# Nanobody variants against Cas2

The target was the bacterial CRISPR-associated endoribonuclease Cas2.

Target sequence: MSMTVVVTRNVSARVRGFLASAMLEVAPGVYTAPRISPAVRERVWAVLSDWFPNEDEASIVMVYQQRDLAGGQAVLTLGSPPIDFVEVDGLVLARRNPSCTER

Starting nanobody, numbered sequentially along the chain: QGQLVESGGGLVQPGGSLRLSCADAGSSSGPTLMGWYRQAPGKERELVARINNQGVTSYADFVKGRFTISRDNAKSTLYLQMNSLKPEDTAMYYCAKERWRGGFNWDTYWGQGTRVTVSA

Structure prediction before any mutation:
């Protein structure tokens, strides 16, 4: 069973309250859900995405298992650069540069 | 709240393409998700694809890159581009709008559906 993790920085009390209603806060700004359906996860992200333009200097990252992606996970971001995983020489690495090469 | 009207279904050969449309006559404020679901005869309705207000998409595993959901906010229209169609894609396809009502409460509004038939 896969886990979903949401990591926040500088988010409002509204965002923190919402995440606490759906997930367990295991450290300041770090929320986990060990058993969350794709439907519920997408709904959580829809709320965060809709509210995010009203946040100031904030960032939110959601990570969940997706077996068909490099690194076995999907990473969604708000307020920070997109993250892609690539395989180089048998290692899975994270890439944050939009102009990165394919390997 | 609001009316959803699907169109674009039809009969197509395997390997063919169709573009489904869903006109959303209503409006909504707050968090929403739009999506396409399908239901084959004798089967339960299943998710095909979703898209949120910010354009973030998700797809069911069986899609495998063959379908693309998109929306045109100016026309209040949701699309599903279906390529490389297979006989198992034969189903009634429904447009859905999900609106967040607070806490764990979401309302779902359905269109009446458009039929897609992929015959070998």
């Amino acid at each position: 069973m896969s886990m979903t993790v949401v990591v926040t920085r500088n988010v409002s009390a509204r965002v923190r309250g919402f995440l606490a209603s759906a997930m367990l806060e295991v450290a300041p700004g770090v929320y986990t859900a060990p058993r969350i359906s794709p439907a519920v996860r997408e709904r959580v992200w829809a709320v965060l995405s809709d509210w995010f333009p009203n946040e100031d200097e904030a960032s939110i990252v959601m990570v969940y298992q997706q077996r068909d992606l490099a690194g076995g996970q999907a990473v969604l971001t708000l307020g920070s650069p997109p993250i892609d995983f690539v395989e180089v020489d048998g290692l899975v690495l994270a890439r944050r540069n939009p102009s990165c090469t394919e390997r | 709240q609001g009316q959803l009207v699907e169109s674009g279904g039809g009969l197509v050969q395997p390997g063919g393409s169709l573009r489904l449309s869903c006109a959303d006559a209503g409006s909504s404020s707050g968090p929403t998700l739009m999506g396409w679901y399908r239901q084959a005869p004798g089967k339960e309705r299943e998710l095909v694809a979703r898209i949120n207000n910010q354009g973030v998409t998700s797809y069911a595993d069986f899609v495998k890159g063959r379908f693309t959901i998109s929306r045109d906010n100016a026309k209040s229209t949701l699309y599903l581009q279906m390529n490389s169609l297979k006989p198992e894609d034969t189903a009634m396809y429904y447009c859905a709008k999900e609106r967040w009502r607070g806490g764990f409460n979401w309302d779902t509004y359905w269109g009446q559906g458009t039929r897609v038939t992929v015959s070998a």

All structures and binding outcomes here were estimated by computation, and none was measured.

## 1. Val56Asn

Val56, in the binder's CDR2, rested against target Trp45. Val56Asn was evaluated for its effect on binding, and the prediction was unfavorable compared with the starting design. The variant could not be placed reliably on Cas2, so valine stayed. A polar amide was probably a poor substitute for a small hydrophobic group beside an aromatic ring.

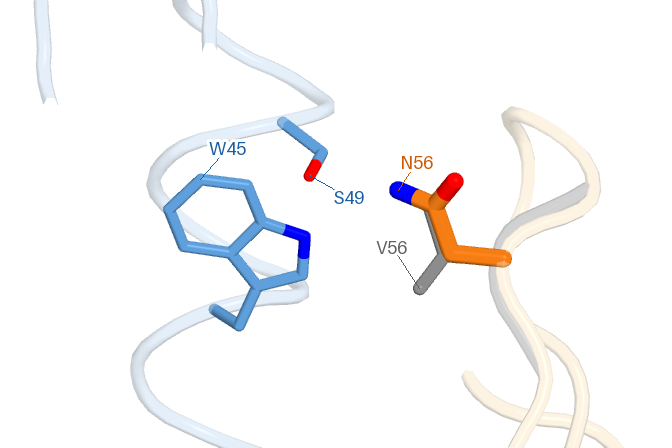
Val56Asn laid onto the earlier pose, with the old side chain in gray, the new one in orange and target Trp45 and Ser49 in blue. Here and below, any dashes link polar atoms that lie close in one sampled model; the discussion ignores those that don't recur across predictions.

## 2. Asn52Thr

Binder Asn52, also in CDR2, touched target Ala46 and hydrogen-bonded to Ser49. With Asn52Thr, predicted association was favored over the starting design, and the replacement was carried forward.

The pose shifted, with Thr52 lying against target Ala46 and Asp50 and hydrogen-bonding to the latter. Binder Gln54 gained packing and hydrogen bonds with that aspartate, while binder Pro31 and Asn53 lost their contacts with it. The salt bridge from binder Arg50 to target Glu42 also disappeared. The hydrogen bonding around threonine's short, hydroxyl-bearing side chain apparently outweighed these losses.

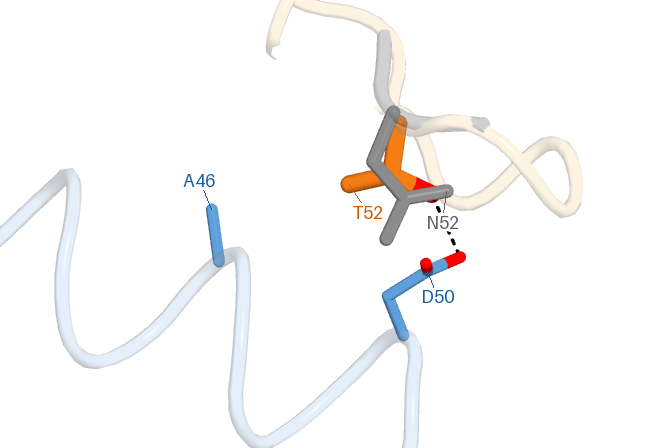
Asn52Thr near target Ala46 and Asp50, with the old binder laid onto the new pose.

## 3. Phe104Thr

In the shifted pose, Phe104 of the binder's CDR3 covered target Ala22, Met23, Ala33, Ile36 and Val40. Swapping in Phe104Thr was predicted to make the nanobody a stronger binder, and this became the best design so far. Thr104 reached only target Ala22 and Val40, so the contacts alone did not explain the gain. The smaller residue may have let the loop settle with less strain.

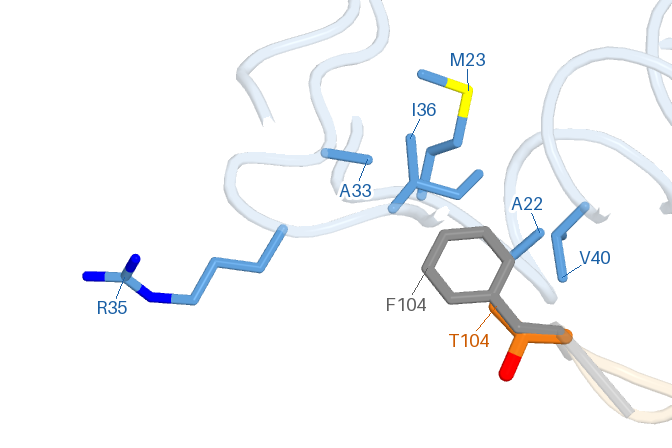
Phe104Thr with target Ala22, Met23, Ala33, Arg35, Ile36 and Val40.

## 4. Leu33Glu

Leu33, in the binder's CDR1, sat against target Arg43 and Ala46. With Leu33Glu in place, binding was expected to fall sharply relative to the best design so far. No dependable pose emerged, and leucine was kept. Although glutamate can pair with arginine, the likely cost of burying a charge and losing hydrophobic packing seemed to dominate here.

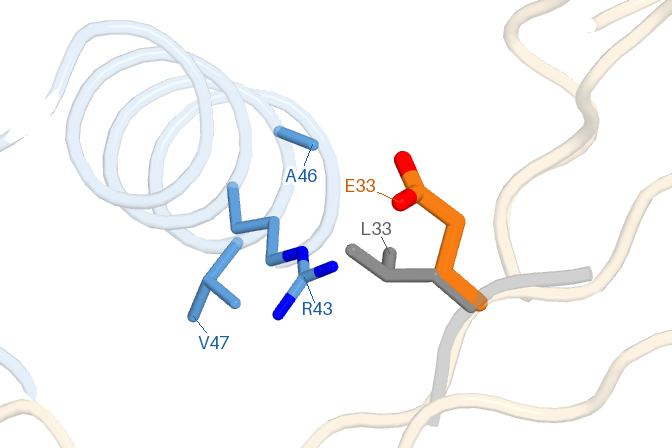
Leu33Glu with target Arg43, Ala46 and Val47.

## 5. Arg50Lys

Arg50, in the binder's CDR2, lay close to the like charge of target Arg43. Arg50Lys was assessed, and the computed effect on binding was unfavorable, so arginine remained. Lysine left a positive charge beside the same target residue. The contacts offered no explanation for the decline, though arginine's flat guanidinium group may have fitted the local surface better.

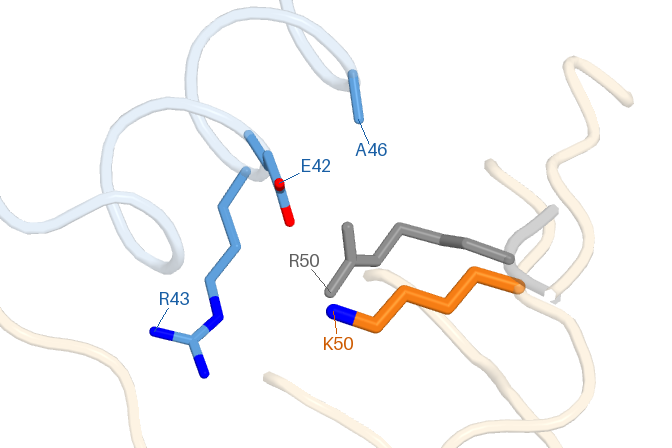
Arg50Lys with target Glu42, Arg43 and Ala46.

## 6. Gly102Arg

Gly102, in the binder's CDR3, had no consistent contact with Cas2. For the binder carrying Gly102Arg, modelled association was disfavored relative to the best design so far, and the replacement was dropped. Arginine found no lasting partner either. The cause may have been indirect, since glycine allows loop conformations that other residues adopt less easily.

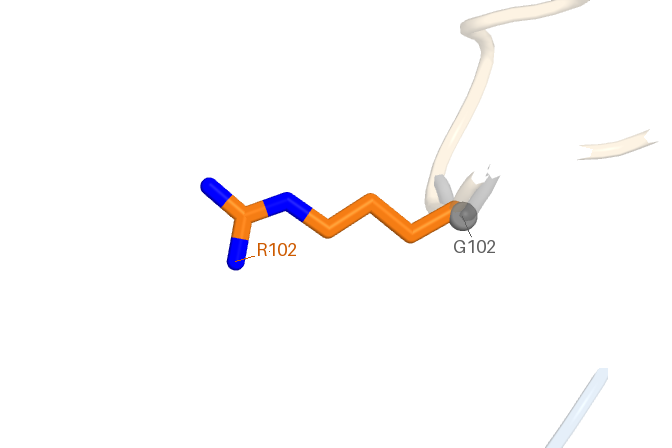
Gly102Arg, with no target residue near enough to be drawn.

## 7. Gln54Ala

Binder Gln54 leaned on target Asp50, hydrogen-bonding through its own backbone and also from its side chain to the aspartate's backbone. Introducing Gln54Ala left a weaker predicted binder, so glutamine was retained. Ala54 preserved only the bond from its own backbone. Binder Asn53 gained a backbone hydrogen bond to target Asp50, but this apparently could not replace the glutamine side chain.

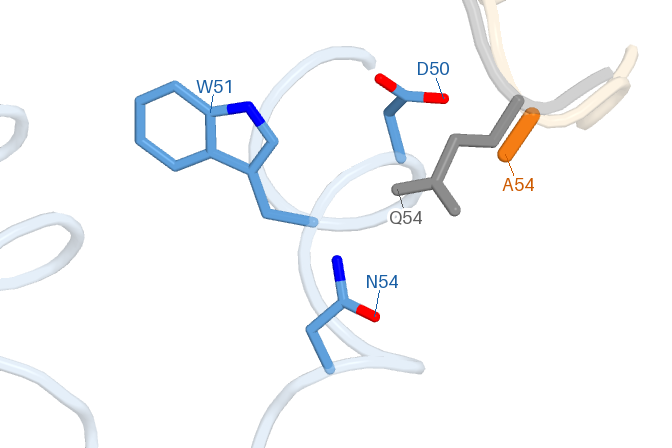
Gln54Ala with target Asp50, Trp51 and Asn54.

## 8. Gly103Ala

Gly103, in the binder's CDR3, only grazed target Ser21 and Ala22. Once Gly103Ala was introduced, binding was expected to decrease, and glycine stayed. Alanine made the same faint contacts, which left the decline unexplained. Even a methyl group may have restricted the turn of the loop.

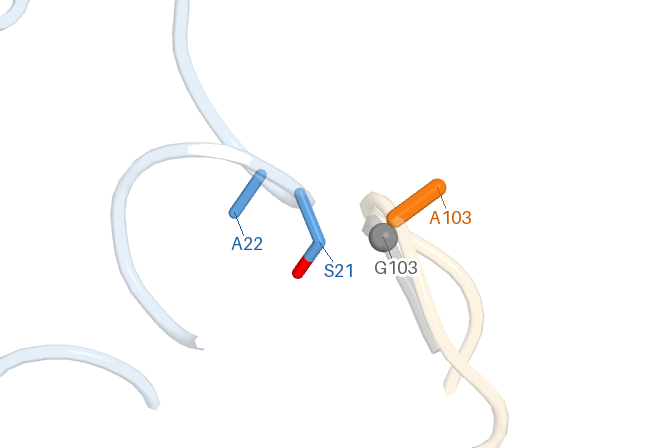
Gly103Ala with target Ser21 and Ala22.

## 9. Trp106Gln

Trp106, in the binder's CDR3, lay across target Arg43 and Val47. This step evaluated Trp106Gln, and the prediction was strongly unfavorable. The variant had no convincing placement on the target and was set aside. Glutamine probably could not match the broad indole ring, which suits both a valine and the long side chain of an arginine.

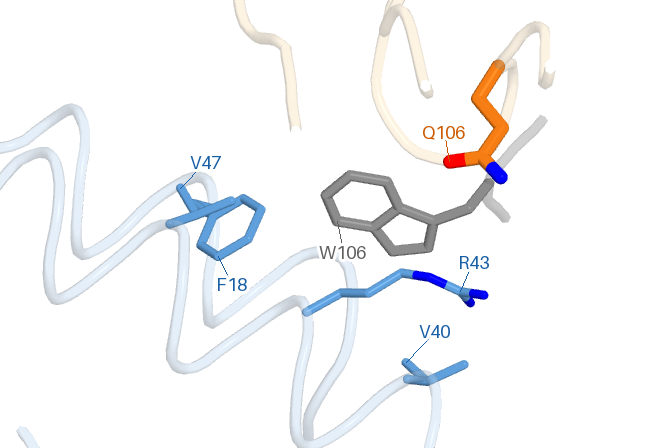
Trp106Gln laid onto the earlier pose, with target Phe18, Val40, Arg43 and Val47.

## 10. Thr52Asn

Binder Thr52 contacted target Ala46 and Asp50, with a hydrogen bond to the aspartate. Thr52Asn restored the starting residue, now alongside binder Thr104. Predicted association was heavily disfavored relative to the best design so far, and threonine was kept.

The pose moved, leaving Asn52 just brushing target Trp45, Ala46 and Ser49. Binder Arg50 regained its salt bridge to target Glu42, but binder Gln54 lost its hydrogen bonds to target Asp50, and binder Val56 left target Ser49. Together with step 2, this suggested that holding the aspartate mattered more than forming that salt bridge.

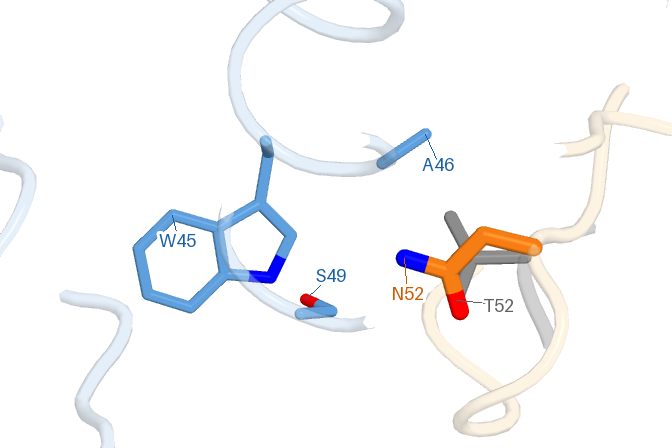
Thr52Asn near target Trp45, Ala46 and Ser49, with the old binder laid onto the new pose.

## 11. Arg50Tyr

Binder Arg50 still sat near target Arg43, and Arg50Tyr exchanged its charge for a neutral aromatic ring. The swap was predicted to leave a much weaker binder. No trustworthy pose was found, and arginine stayed. Since lysine had also fared worse, arginine's particular shape or hydrogen bonding may have counted for more than the apparent repulsion.

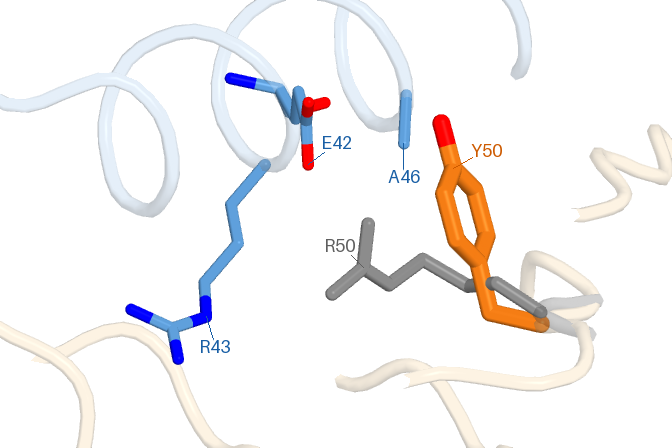
Arg50Tyr laid onto the earlier pose, with target Glu42, Arg43 and Ala46.

## 12. Gly55Asn

Gly55, in the binder's CDR2, made only glancing contact with target Asp50. With Gly55Asn, binding was expected to stay about level with the best design so far, and the replacement was not adopted. Asn55 was just as peripheral, although binder Asn53 gained a backbone hydrogen bond to target Asp50. Asparagine often accommodates glycine-like backbone angles, which could explain the tolerance.

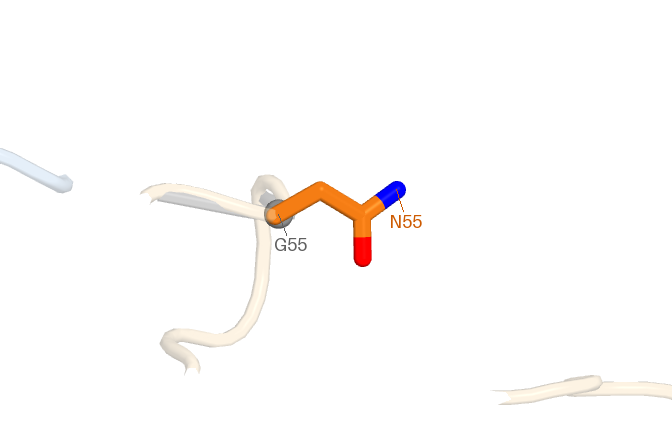
Gly55Asn, with no target residue close enough to be shown.

## 13. Trp106Met

Trp106Met put a flexible hydrophobic chain where the binder's tryptophan met target Arg43 and Val47. Its computed effect on binding was strongly unfavorable, and tryptophan was retained. As with glutamine, the complex could not be modelled with confidence. Hydrophobicity alone seemed insufficient, pointing to a need for the ring's size and flatness.

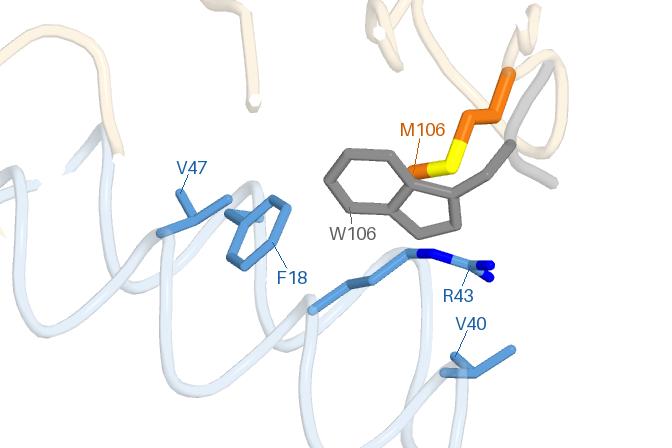
Trp106Met laid onto the earlier pose, with target Phe18, Val40, Arg43 and Val47.

## 14. Glu98Trp

Glu98, in the binder's CDR3, pressed against target Arg43 and formed a salt bridge with it. For the binder carrying Glu98Trp, predicted association was strongly disfavored, so glutamate remained. Trp98 still touched the arginine but could not balance its charge. Loss of the ion pair was the likeliest cause, though the added bulk may have contributed.

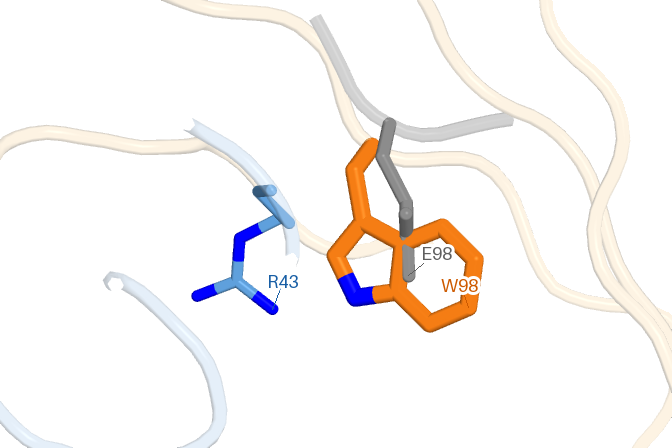
Glu98Trp with target Arg43.

## 15. Thr52Lys

Thr52Lys placed a positive charge where the binder's threonine touched target Ala46 and hydrogen-bonded to Asp50. Swapping it in gave a far weaker binder in the prediction, and it was discarded. The variant had no reliable pose to support a salt bridge with the aspartate. Lysine was probably too long for a site where asparagine had also fallen short of the compact threonine.

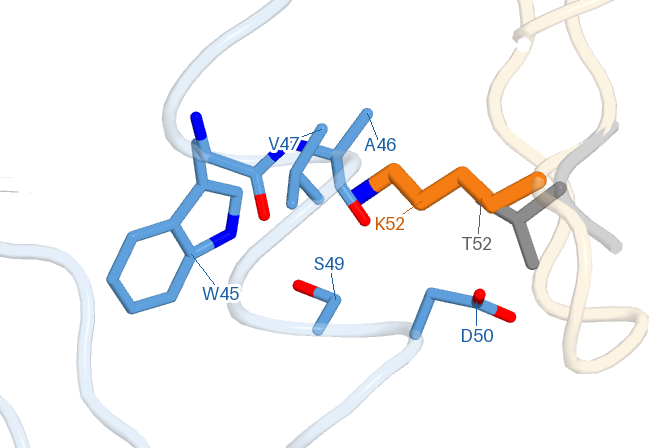
Thr52Lys laid onto the earlier pose, with target Trp45, Ala46, Val47, Ser49 and Asp50.

## 16. Gly103Thr

Binder Gly103 skimmed target Ser21 and Ala22. Once Gly103Thr was made, binding was expected to drop steeply, and glycine was kept. Thr103 lightly touched only target Ser21. Binder Trp100 gained a hydrogen bond to that serine and contact with target Ala22, but binder Thr104 came away from target Ala22 and Val40. Given the milder decline with alanine, increasing bulk here appeared to disturb the loop progressively.

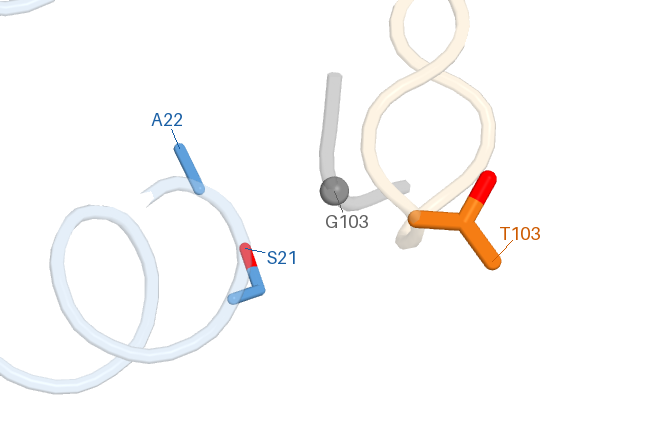
Gly103Thr with target Ser21 and Ala22.

## 17. Pro31Ile

Pro31, in the binder's CDR1, rested on target Val47 and Trp51. Pro31Ile was evaluated, and the predicted effect on binding was favorable, so the replacement was carried forward. Ile31 kept those contacts and also reached target Phe18, while binder Leu33 gained contact with target Val47. The branched side chain probably filled this hydrophobic patch more fully, and releasing proline's backbone constraint may have helped.

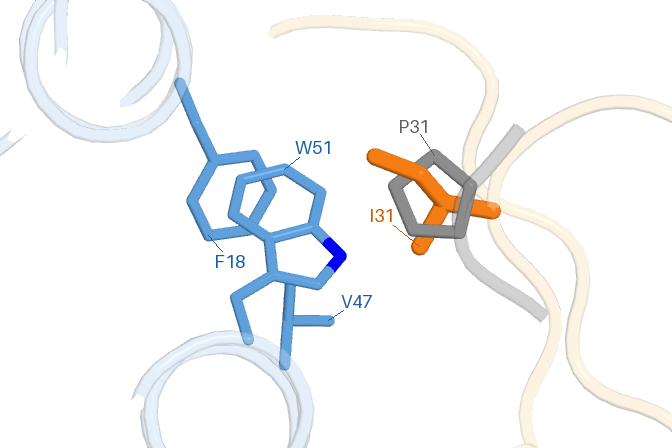
Pro31Ile with target Phe18, Val47 and Trp51.

## The final design

The best design overall combined Pro31Ile, Asn52Thr and Phe104Thr, and its predicted binding ranked far above that of the starting nanobody. Its interface was modelled with confidence.

Final sequence: QGQLVESGGGLVQPGGSLRLSCADAGSSSGITLMGWYRQAPGKERELVARITNQGVTSYADFVKGRFTISRDNAKSTLYLQMNSLKPEDTAMYYCAKERWRGGTNWDTYWGQGTRVTVSA

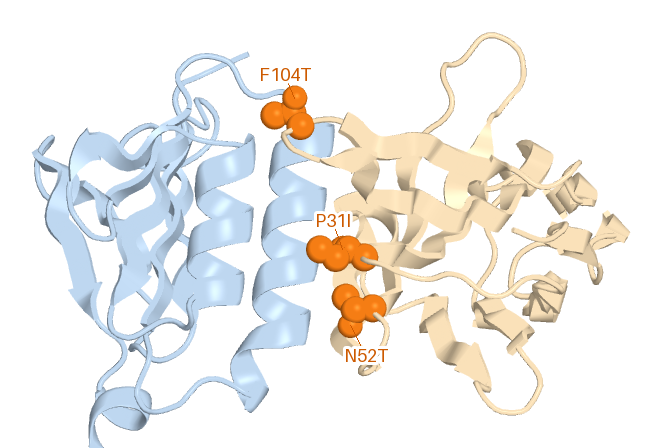
The whole final complex, with Cas2 in pale blue, the binder in pale orange and the side chains that differ from the start as orange spheres.

## What Cas2 wanted from a binder

The predictions favored hydrophobic coverage of the helical surface around target Phe18, Val47 and Trp51. On the binder, this meant aliphatic side chains at Ile31 and Leu33 and a large aromatic ring at Trp106, which spanned target Val40, Arg43 and Val47. Binder Trp100 lay against target Phe18 and Ser21, but was never varied. At binder position 104, a small threonine was preferred to phenylalanine despite touching less of the target.

The favored polar contacts centered on target Arg43 and Asp50. The arginine paired with the binder's acidic Glu98, while the aspartate was held by the short hydroxyl side chain of binder Thr52 and by the amide and backbone of binder Gln54.

The predictions argued against an acid at binder position 33, asparagine or lysine at 52, and alanine at 54, and against giving up Glu98 or Trp106. Valine was preferred to asparagine at binder position 56, though this was tested only in the starting design. They also favored leaving binder Arg50, Gly102 and Gly103 alone: their contacts looked unhelpful or negligible, yet every replacement tried there weakened predicted binding.